Sequence changes in a minibinder against an LPP20 family lipoprotein

The target is an LPP20 family lipoprotein from Alteromonadales.

Target sequence: MKKISIVAATCLFLGACSSHESKPIMLESTDSVPNWVLNPNVDNALAAASCVPWSGNLSIDKAQSLAMARAEIAQQINLKVSVLDKMYQRKLEADDRQNIGGTFEQVSKQISQQTLVNTKASKVEFAKIDGKKQLCTLVTLSENKSDLLFEQLVGKSGANIDPTSKAALYEEFRAQKASKELEVELKKLNSQG

Starting binder sequence: SREEVEELQQDLQQVERNFQQVLRDARRRLQQGQQAQQQQQQQQQQQDGQDDQQRQQQWAEALQASFQLSLQELRQEIKEVMKSQ

The predicted pose of the binder on its target:
Amino acid sequence: MKKISIVAATCLFLGACSSHESKPIMLESTDSVPNWVLNPNVDNALAAASCVPWSGNLSIDKAQSLAMARAEIAQQINLKVSVLDKMYQRKLEADDRQNIGGTFEQVSKQISQQTLVNTKASKVEFAKIDGKKQLCTLVTLSENKSDLLFEQLVGKSGANIDPTSKAALYEEFRAQKASKELEVELKKLNSQG
Amino acid sequence: SREEVEELQQDLQQVERNFQQVLRDARRRLQQGQQAQQQQQQQQQQQDGQDDQQRQQQWAEALQASFQLSLQELRQEIKEVMKSQ
Repeated sequence: MKKISIVAATCLFLGACSSHESKPIMLESTDSVPNWVLNPNVDNALAAASCVPWSGNLSIDKAQSLAMARAEIAQQINLKVSVLDKMYQRKLEADDRQNIGGTFEQVSKQISQQTLVNTKASKVEFAKIDGKKQLCTLVTLSENKSDLLFEQLVGKSGANIDPTSKAALYEEFRAQKASKELEVELKKLNSQG
Repeated sequence: SREEVEELQQDLQQVERNFQQVLRDARRRLQQGQQAQQQQQQQQQQQDGQDDQQRQQQWAEALQASFQLSLQELRQEIKEVMKSQ
């Protein structure tokens, strides 16, 4: 069926990306939001969810919400790489080793882009948020896929990483953290120098 | 069918227009942040603004790559429907 509805370019980013980030989202009593939209945690996987305004065309809205959720996982990976880079930089400094920085950051784009093809949509559901109908998609990156990405990150970096450091970096890479949490963590690492 | 292919092609075009609008908005926010950072640097402040610019740049790149993948998947779907006719 033809859907010539006004293009709804409004996309909801999970996290505080809007100009209203100092305000919490005010849910109305008639709102219905899947739990995984509010808290996209999945056992043994990294996950992200995104919602787009319902345009009346499932194919268009599903493609858009999926793409937005995939972009969110890619951003989680970018932030994780930055965190790992700072963790490793600080470890080398503590050991009085030469440190140029950027060990992992230099390959971040390759790893985060490779993440996109390794994700899959696991849930698609309507929601009502702030009184408006939305189509939401949950995207996951399985533990097996994220482990492969971590090994590629280490391998492409060219660094000879001692086993203790590698284990610590691995645990941080696999941790289930939203982009906002990673941004806070990165700011703490940068301020502590 | 031909009608099915035409509908998918129209959906593809609409998705592409939506993606371009989202990218324009993300790039506008990035440009506004760069202007604010330049003003702060003229006042000899703000290392944190450089980190924020890096995150905004990475976000725009993630959106672009994800949208390209989505368009590629839709084009592949259209090819498969055409082949089944």

Nothing here has been assayed, so every structure and every effect on binding is a model's prediction.

1. The first variant changes the binder at two sites, N18F and L63K. N18, on helix 1, hydrogen bonds to target Q64, while L63, on helix 2, rests against target M68 and A71. For this pair, the model expects binding to fall sharply. No reliable pose emerges. A charge on that nonpolar patch is a plausible cause, though the bulky phenylalanine could also contribute.

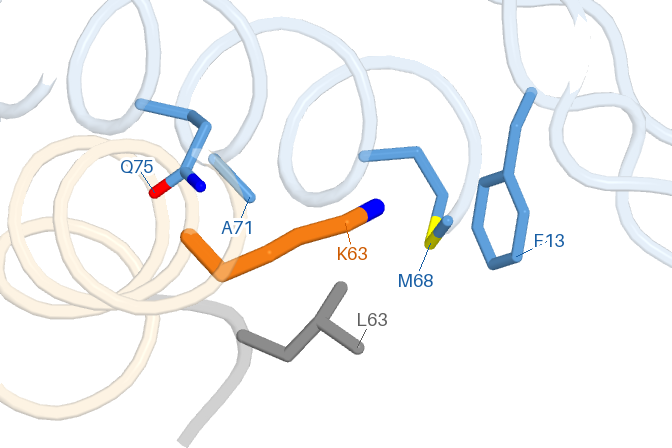
L63K overlaid on the parent's pose near target M68 and A71, with the old side chain gray, the new one orange and target residues blue. Dashes in these pictures mark polar contacts in a single prediction; only those that persist from model to model count as bonds in the text.

2. Next come F19L and E61N. F19 lies against target Q64 and A67, and E61 grazes target K109. Should both changes be made, predicted recognition deteriorates badly. Neither new residue holds a contact, and the binder shifts, losing hydrogen bonds to target S82 and N190. Leucine may be a poor substitute for the ring's broad surface.

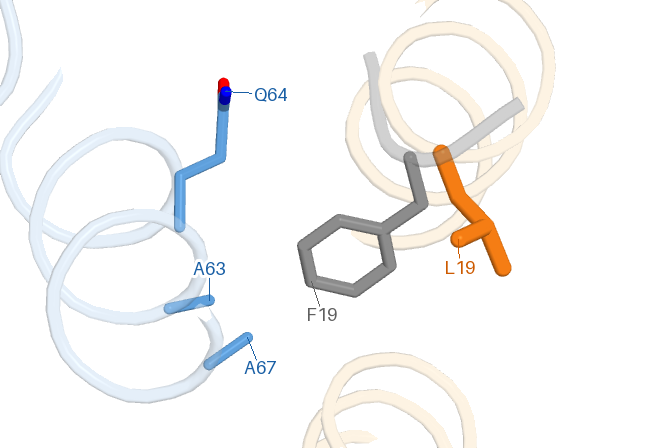
F19L beside target A63, Q64 and A67.

3. N18D alters the hydrogen bond partner of target Q64, and E61L replaces the glutamate near target K109. In silico, affinity declines steeply relative to the parent sequence. The model cannot place this binder confidently, so contacts do not reveal whether the added charge or the removed one matters more.

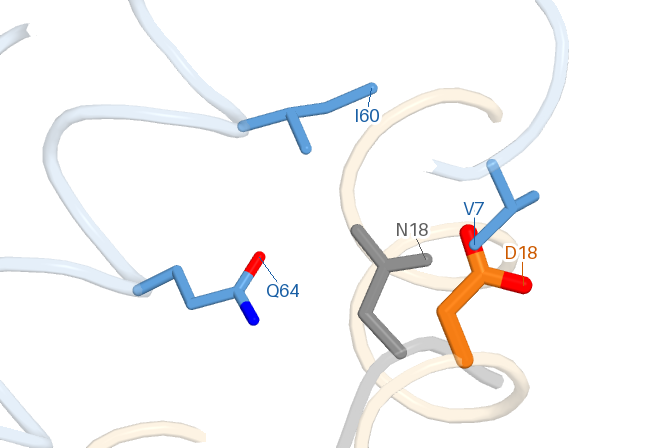
N18D overlaid on the parent's pose, with target I60 and Q64.

4. Here A65S and S66I are examined. A65 touches target Q113, while S66 hydrogen bonds to the backbone of target A67 and nestles against target A71 and L116. Predicted binding is greatly diminished, with no dependable pose. Isoleucine lacks the hydroxyl and is probably too large for so close an approach.

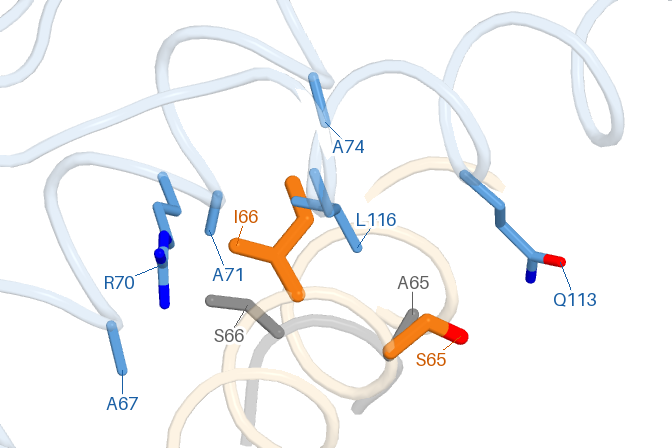
S66I and A65S overlaid on the parent's pose, among target A67, A71, Q113 and L116.

5. V15L changes a residue touching target I60 and A63, and A62N one touching target A71. The model expects binding to rise, and this variant becomes the parent sequence. In an adjusted pose, L15 meets target A63 and Q64. N62 sits against target A71 and A74 and hydrogen bonds to target Q75 and N78. Its amide reaches polar partners that alanine cannot, a likely benefit, although neither change is tested alone.

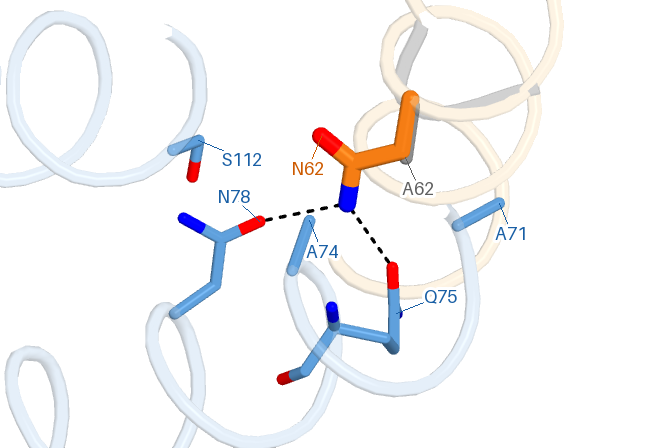
A62N with target A71, A74, Q75 and N78.

6. This variant combines R55M and A65P. R55 has a backbone hydrogen bond with target Q75 and also bonds to target S82; A65 now brushes target L116. With these changes, modelled recognition deteriorates. M55 keeps the backbone bond and contacts target L79 and E183, but the pose moves and binder D51 loses its bond to target N190. Proline, lacking a backbone NH, may distort helix 2.

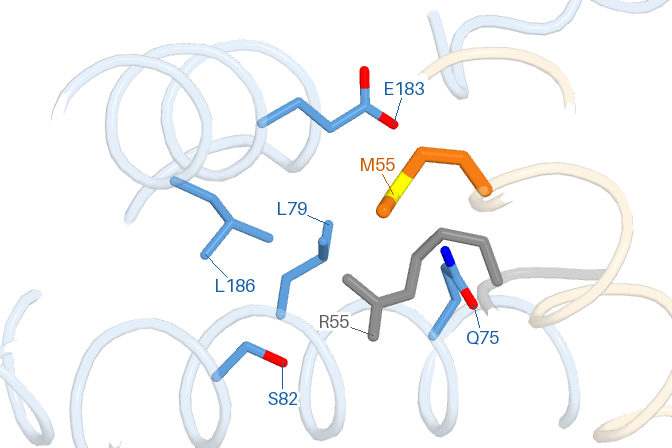
R55M with target Q75, L79, S82 and E183.

7. Q45P falls in the binder's loop and L74M in helix 2, and neither original residue consistently reaches the target. In silico, affinity improves over the parent sequence, so both changes carry forward. P45 stays clear of the target, M74 only skims target S59, and binder V22 loosens from target M68. These contacts do not explain the gain.

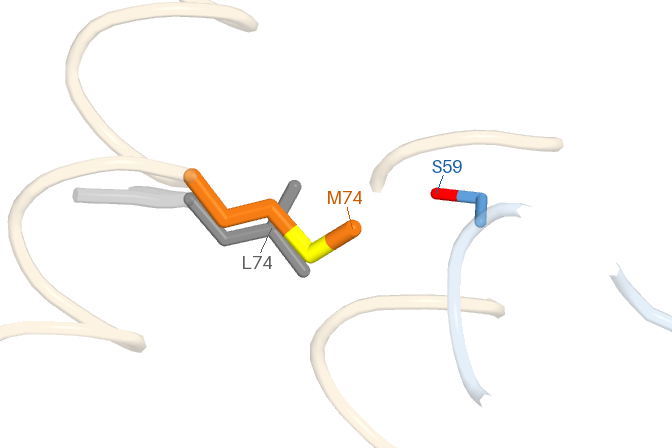
L74M near target S59.

8. Here the changes are Q47N and S70F. Q47 leans on target N190, and S70 lightly touches target A63 and A67. Computed binding is severely diminished, and no trustworthy pose remains. A phenyl ring facing those alanines probably has too little room and forces the helices apart.

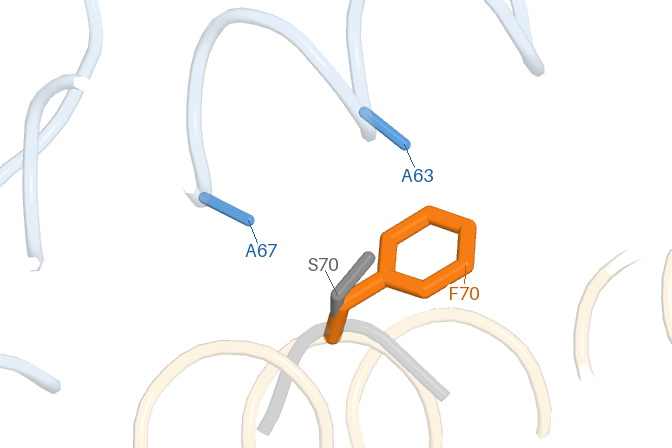
S70F facing target A63 and A67.

9. Q54L replaces a residue that grazes target S82, and R55L one that contacts target L79 and has the backbone bond with target Q75. The model expects binding to hold, and the parent sequence stays. L54 makes no lasting contact, while L55 keeps both interactions and adds target E183. The arginine's charge therefore looks dispensable.

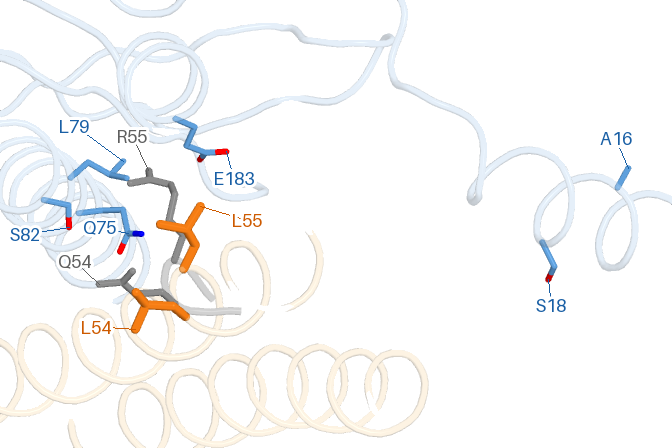
R55L and Q54L with target Q75, L79, S82 and E183.

10. D48E is paired with W59K. D48 has no stable target contact, whereas W59 spreads across target A71, E72 and Q75, with a backbone bond to the last. Should these changes be made, predicted recognition deteriorates drastically. Neither new residue engages, and the displaced binder loses contacts with target Q75, L79 and N190. A flexible, charged lysine likely cannot replace the flat indole.

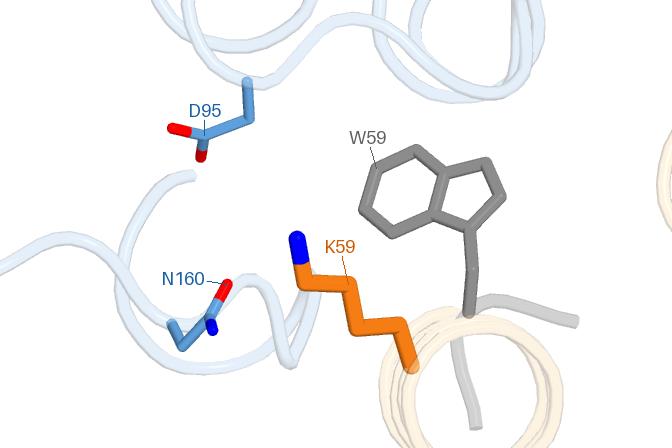
W59K, with the parent overlaid on the new pose, near target D95 and N160.

11. This variant carries A65P and E73F. A65 brushes target L116, and E73 forms a salt bridge with target R70. In silico, affinity declines relative to the parent sequence. P65 fits more closely against target L116, but F73 scarcely reaches target R70, and binder D51 and Q58 lose their respective contacts with target N190 and N78. Helix strain, the missing polar partner or both could be responsible.

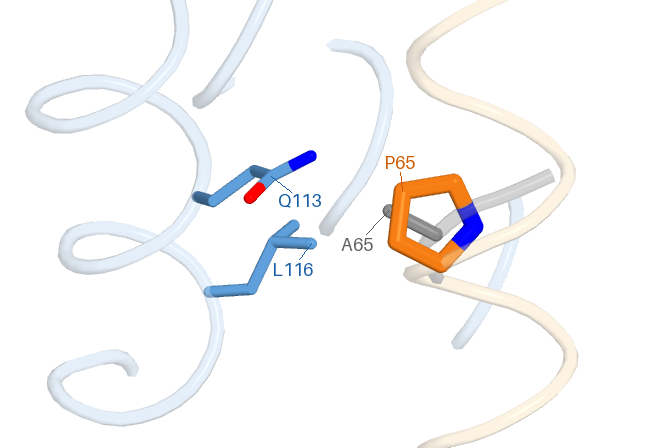
A65P beside target Q113 and L116.

12. Here V22I and R29D, both on helix 1, are examined. V22 just reaches target M68, and R29 has no regular target partner. Predicted binding is strongly diminished. Neither replacement holds a contact, and as the pose shifts, binder W59 leaves target E72 and binder N62 loses its bond to target N78. The original contacts offer no clear reason for so large an effect.

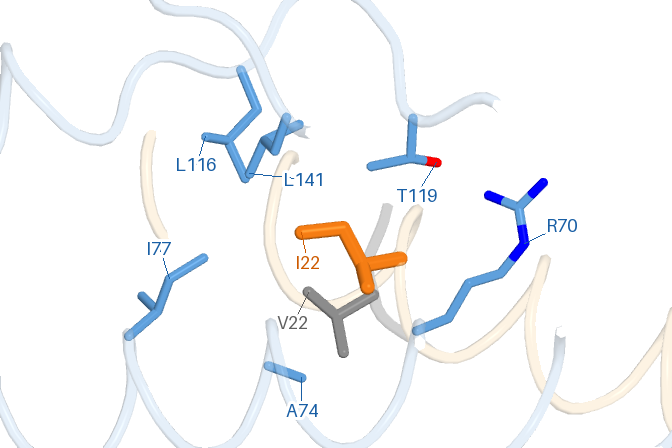
V22I, with the parent overlaid on the new pose, near target R70, A74 and L116.

13. D11N comes with L15A. D11 hydrogen bonds to target N57 and touches target I60, while L15 lies against target A63 and Q64. The model expects binding to hold, so the parent sequence is kept. N11 preserves both contacts, suggesting that charge is unnecessary there. A15 only skims target I60, and binder N18 loses its bond to target Q64. That tolerance hints that A62N matters more than V15L in variant 5.

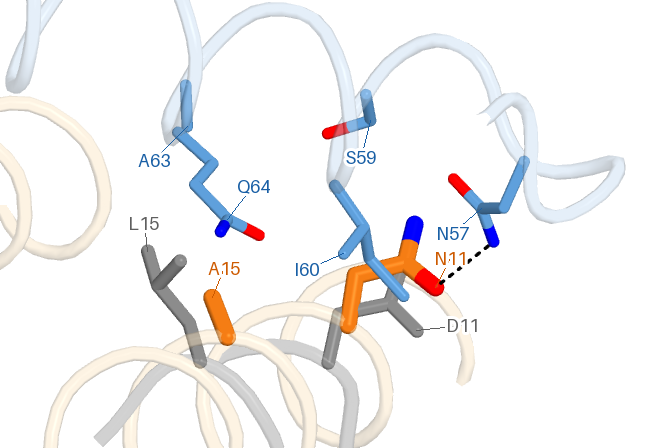
D11N and L15A with target N57, I60, A63 and Q64.

14. R55L is now combined with V81A. R55 contacts target Q75 and L79, while V81 has no steady role at the interface. With both changes, predicted recognition continues essentially unaltered, and neither is adopted. L55 meets target L79 and E183, perhaps offsetting the loss of hydrogen bonds to target Q75 and N190.

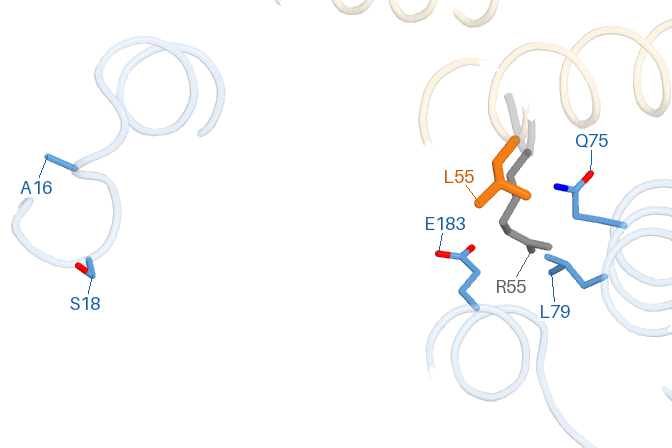
R55L near target Q75, L79 and E183.

15. V22M, at the edge of target M68, joins R55L, beside target Q75 and L79. In silico, affinity is on par with the parent sequence, which is retained. M22 settles against target M68, and L55 keeps the arginine's contacts while adding target E183. Position 22 apparently has room for a flexible side chain, so size alone seems not to explain variant 12.

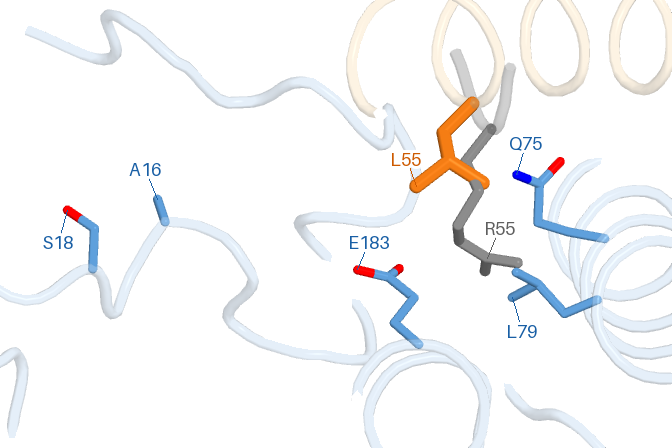
R55L in this variant, with target Q75, L79 and E183.

16. Here L15K and E61I are examined. L15 rests on target A63 and Q64, and E61 grazes target K109. Modelled binding is heavily diminished, with no credible pose. Since valine, leucine and alanine are all accommodated at position 15, burying a charge is a likely problem. However, every variant that replaces E61 fares badly, so that change may matter too.

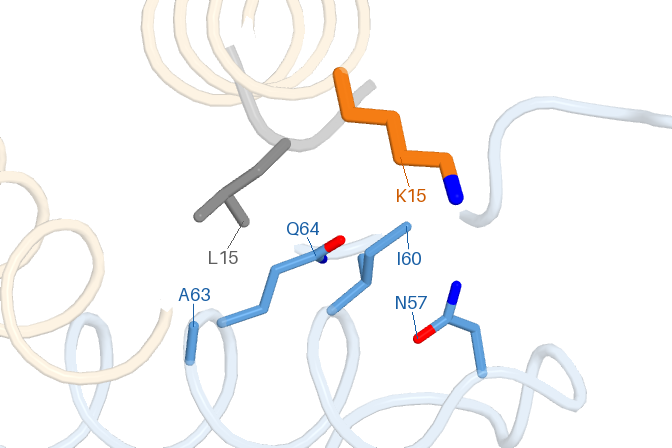
L15K overlaid on the parent's pose, among target I60, A63 and Q64.

17. R55N changes the residue contacting target Q75 and L79, and E73Q the salt bridge partner of target R70. The model expects binding to hold, leaving the parent sequence in place. N55 keeps only the backbone bond, Q73 hydrogen bonds to target R70, and binder D52 gains a salt bridge with target K187. A neutral partner may suffice for target R70, though the new bridge could be compensating.

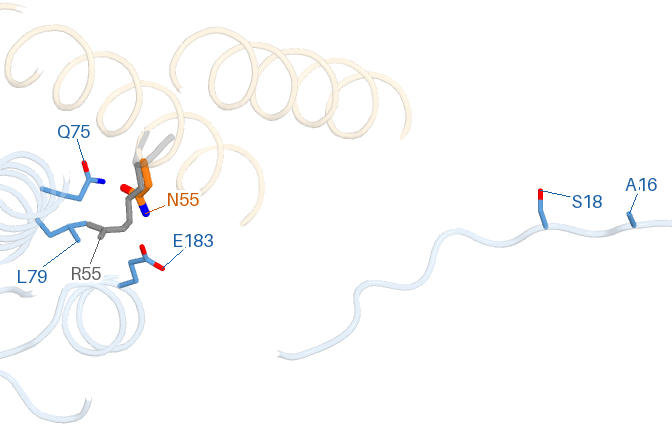
R55N with target Q75, L79 and E183.

The best design overall is variant 7, which carries V15L, Q45P, A62N and L74M. It has a confidently modelled interface and is predicted to bind far better than the start.

Final binder sequence: SREEVEELQQDLQQLERNFQQVLRDARRRLQQGQQAQQQQQQQQPQQDGQDDQQRQQQWAENLQASFQLSLQEMRQEIKEVMKSQ

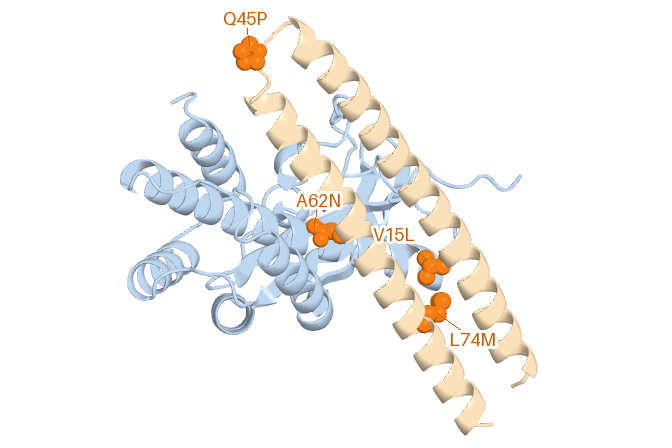
The final complex, with the target pale blue, the binder pale orange and side chains that differ from the start as orange spheres.

The predictions favor a binder whose helix 2 lays nonpolar surface over target A67, M68 and A71, with polar partners alongside. That means a broad aromatic at binder position 59, an amide at 62 for target Q75 and N78, hydrophobic residues at 63, 67 and 69, small ones at 66 and 70, and glutamate or glutamine at 73 for target R70. On helix 1, they favor F19, N18, an aliphatic residue at 15 and a hydrogen bond partner for target N57 at 11. Binder position 55 accepts arginine, leucine or asparagine, while P45 and M74 help as a pair for unclear reasons.

Because the changes come in pairs, the warnings are inferences. The predictions disfavor lysine at binder positions 15, 59 and 63, bulk at 66 and 70, and proline at 65, and they suggest caution about replacing E61 or combining V22I with R29D.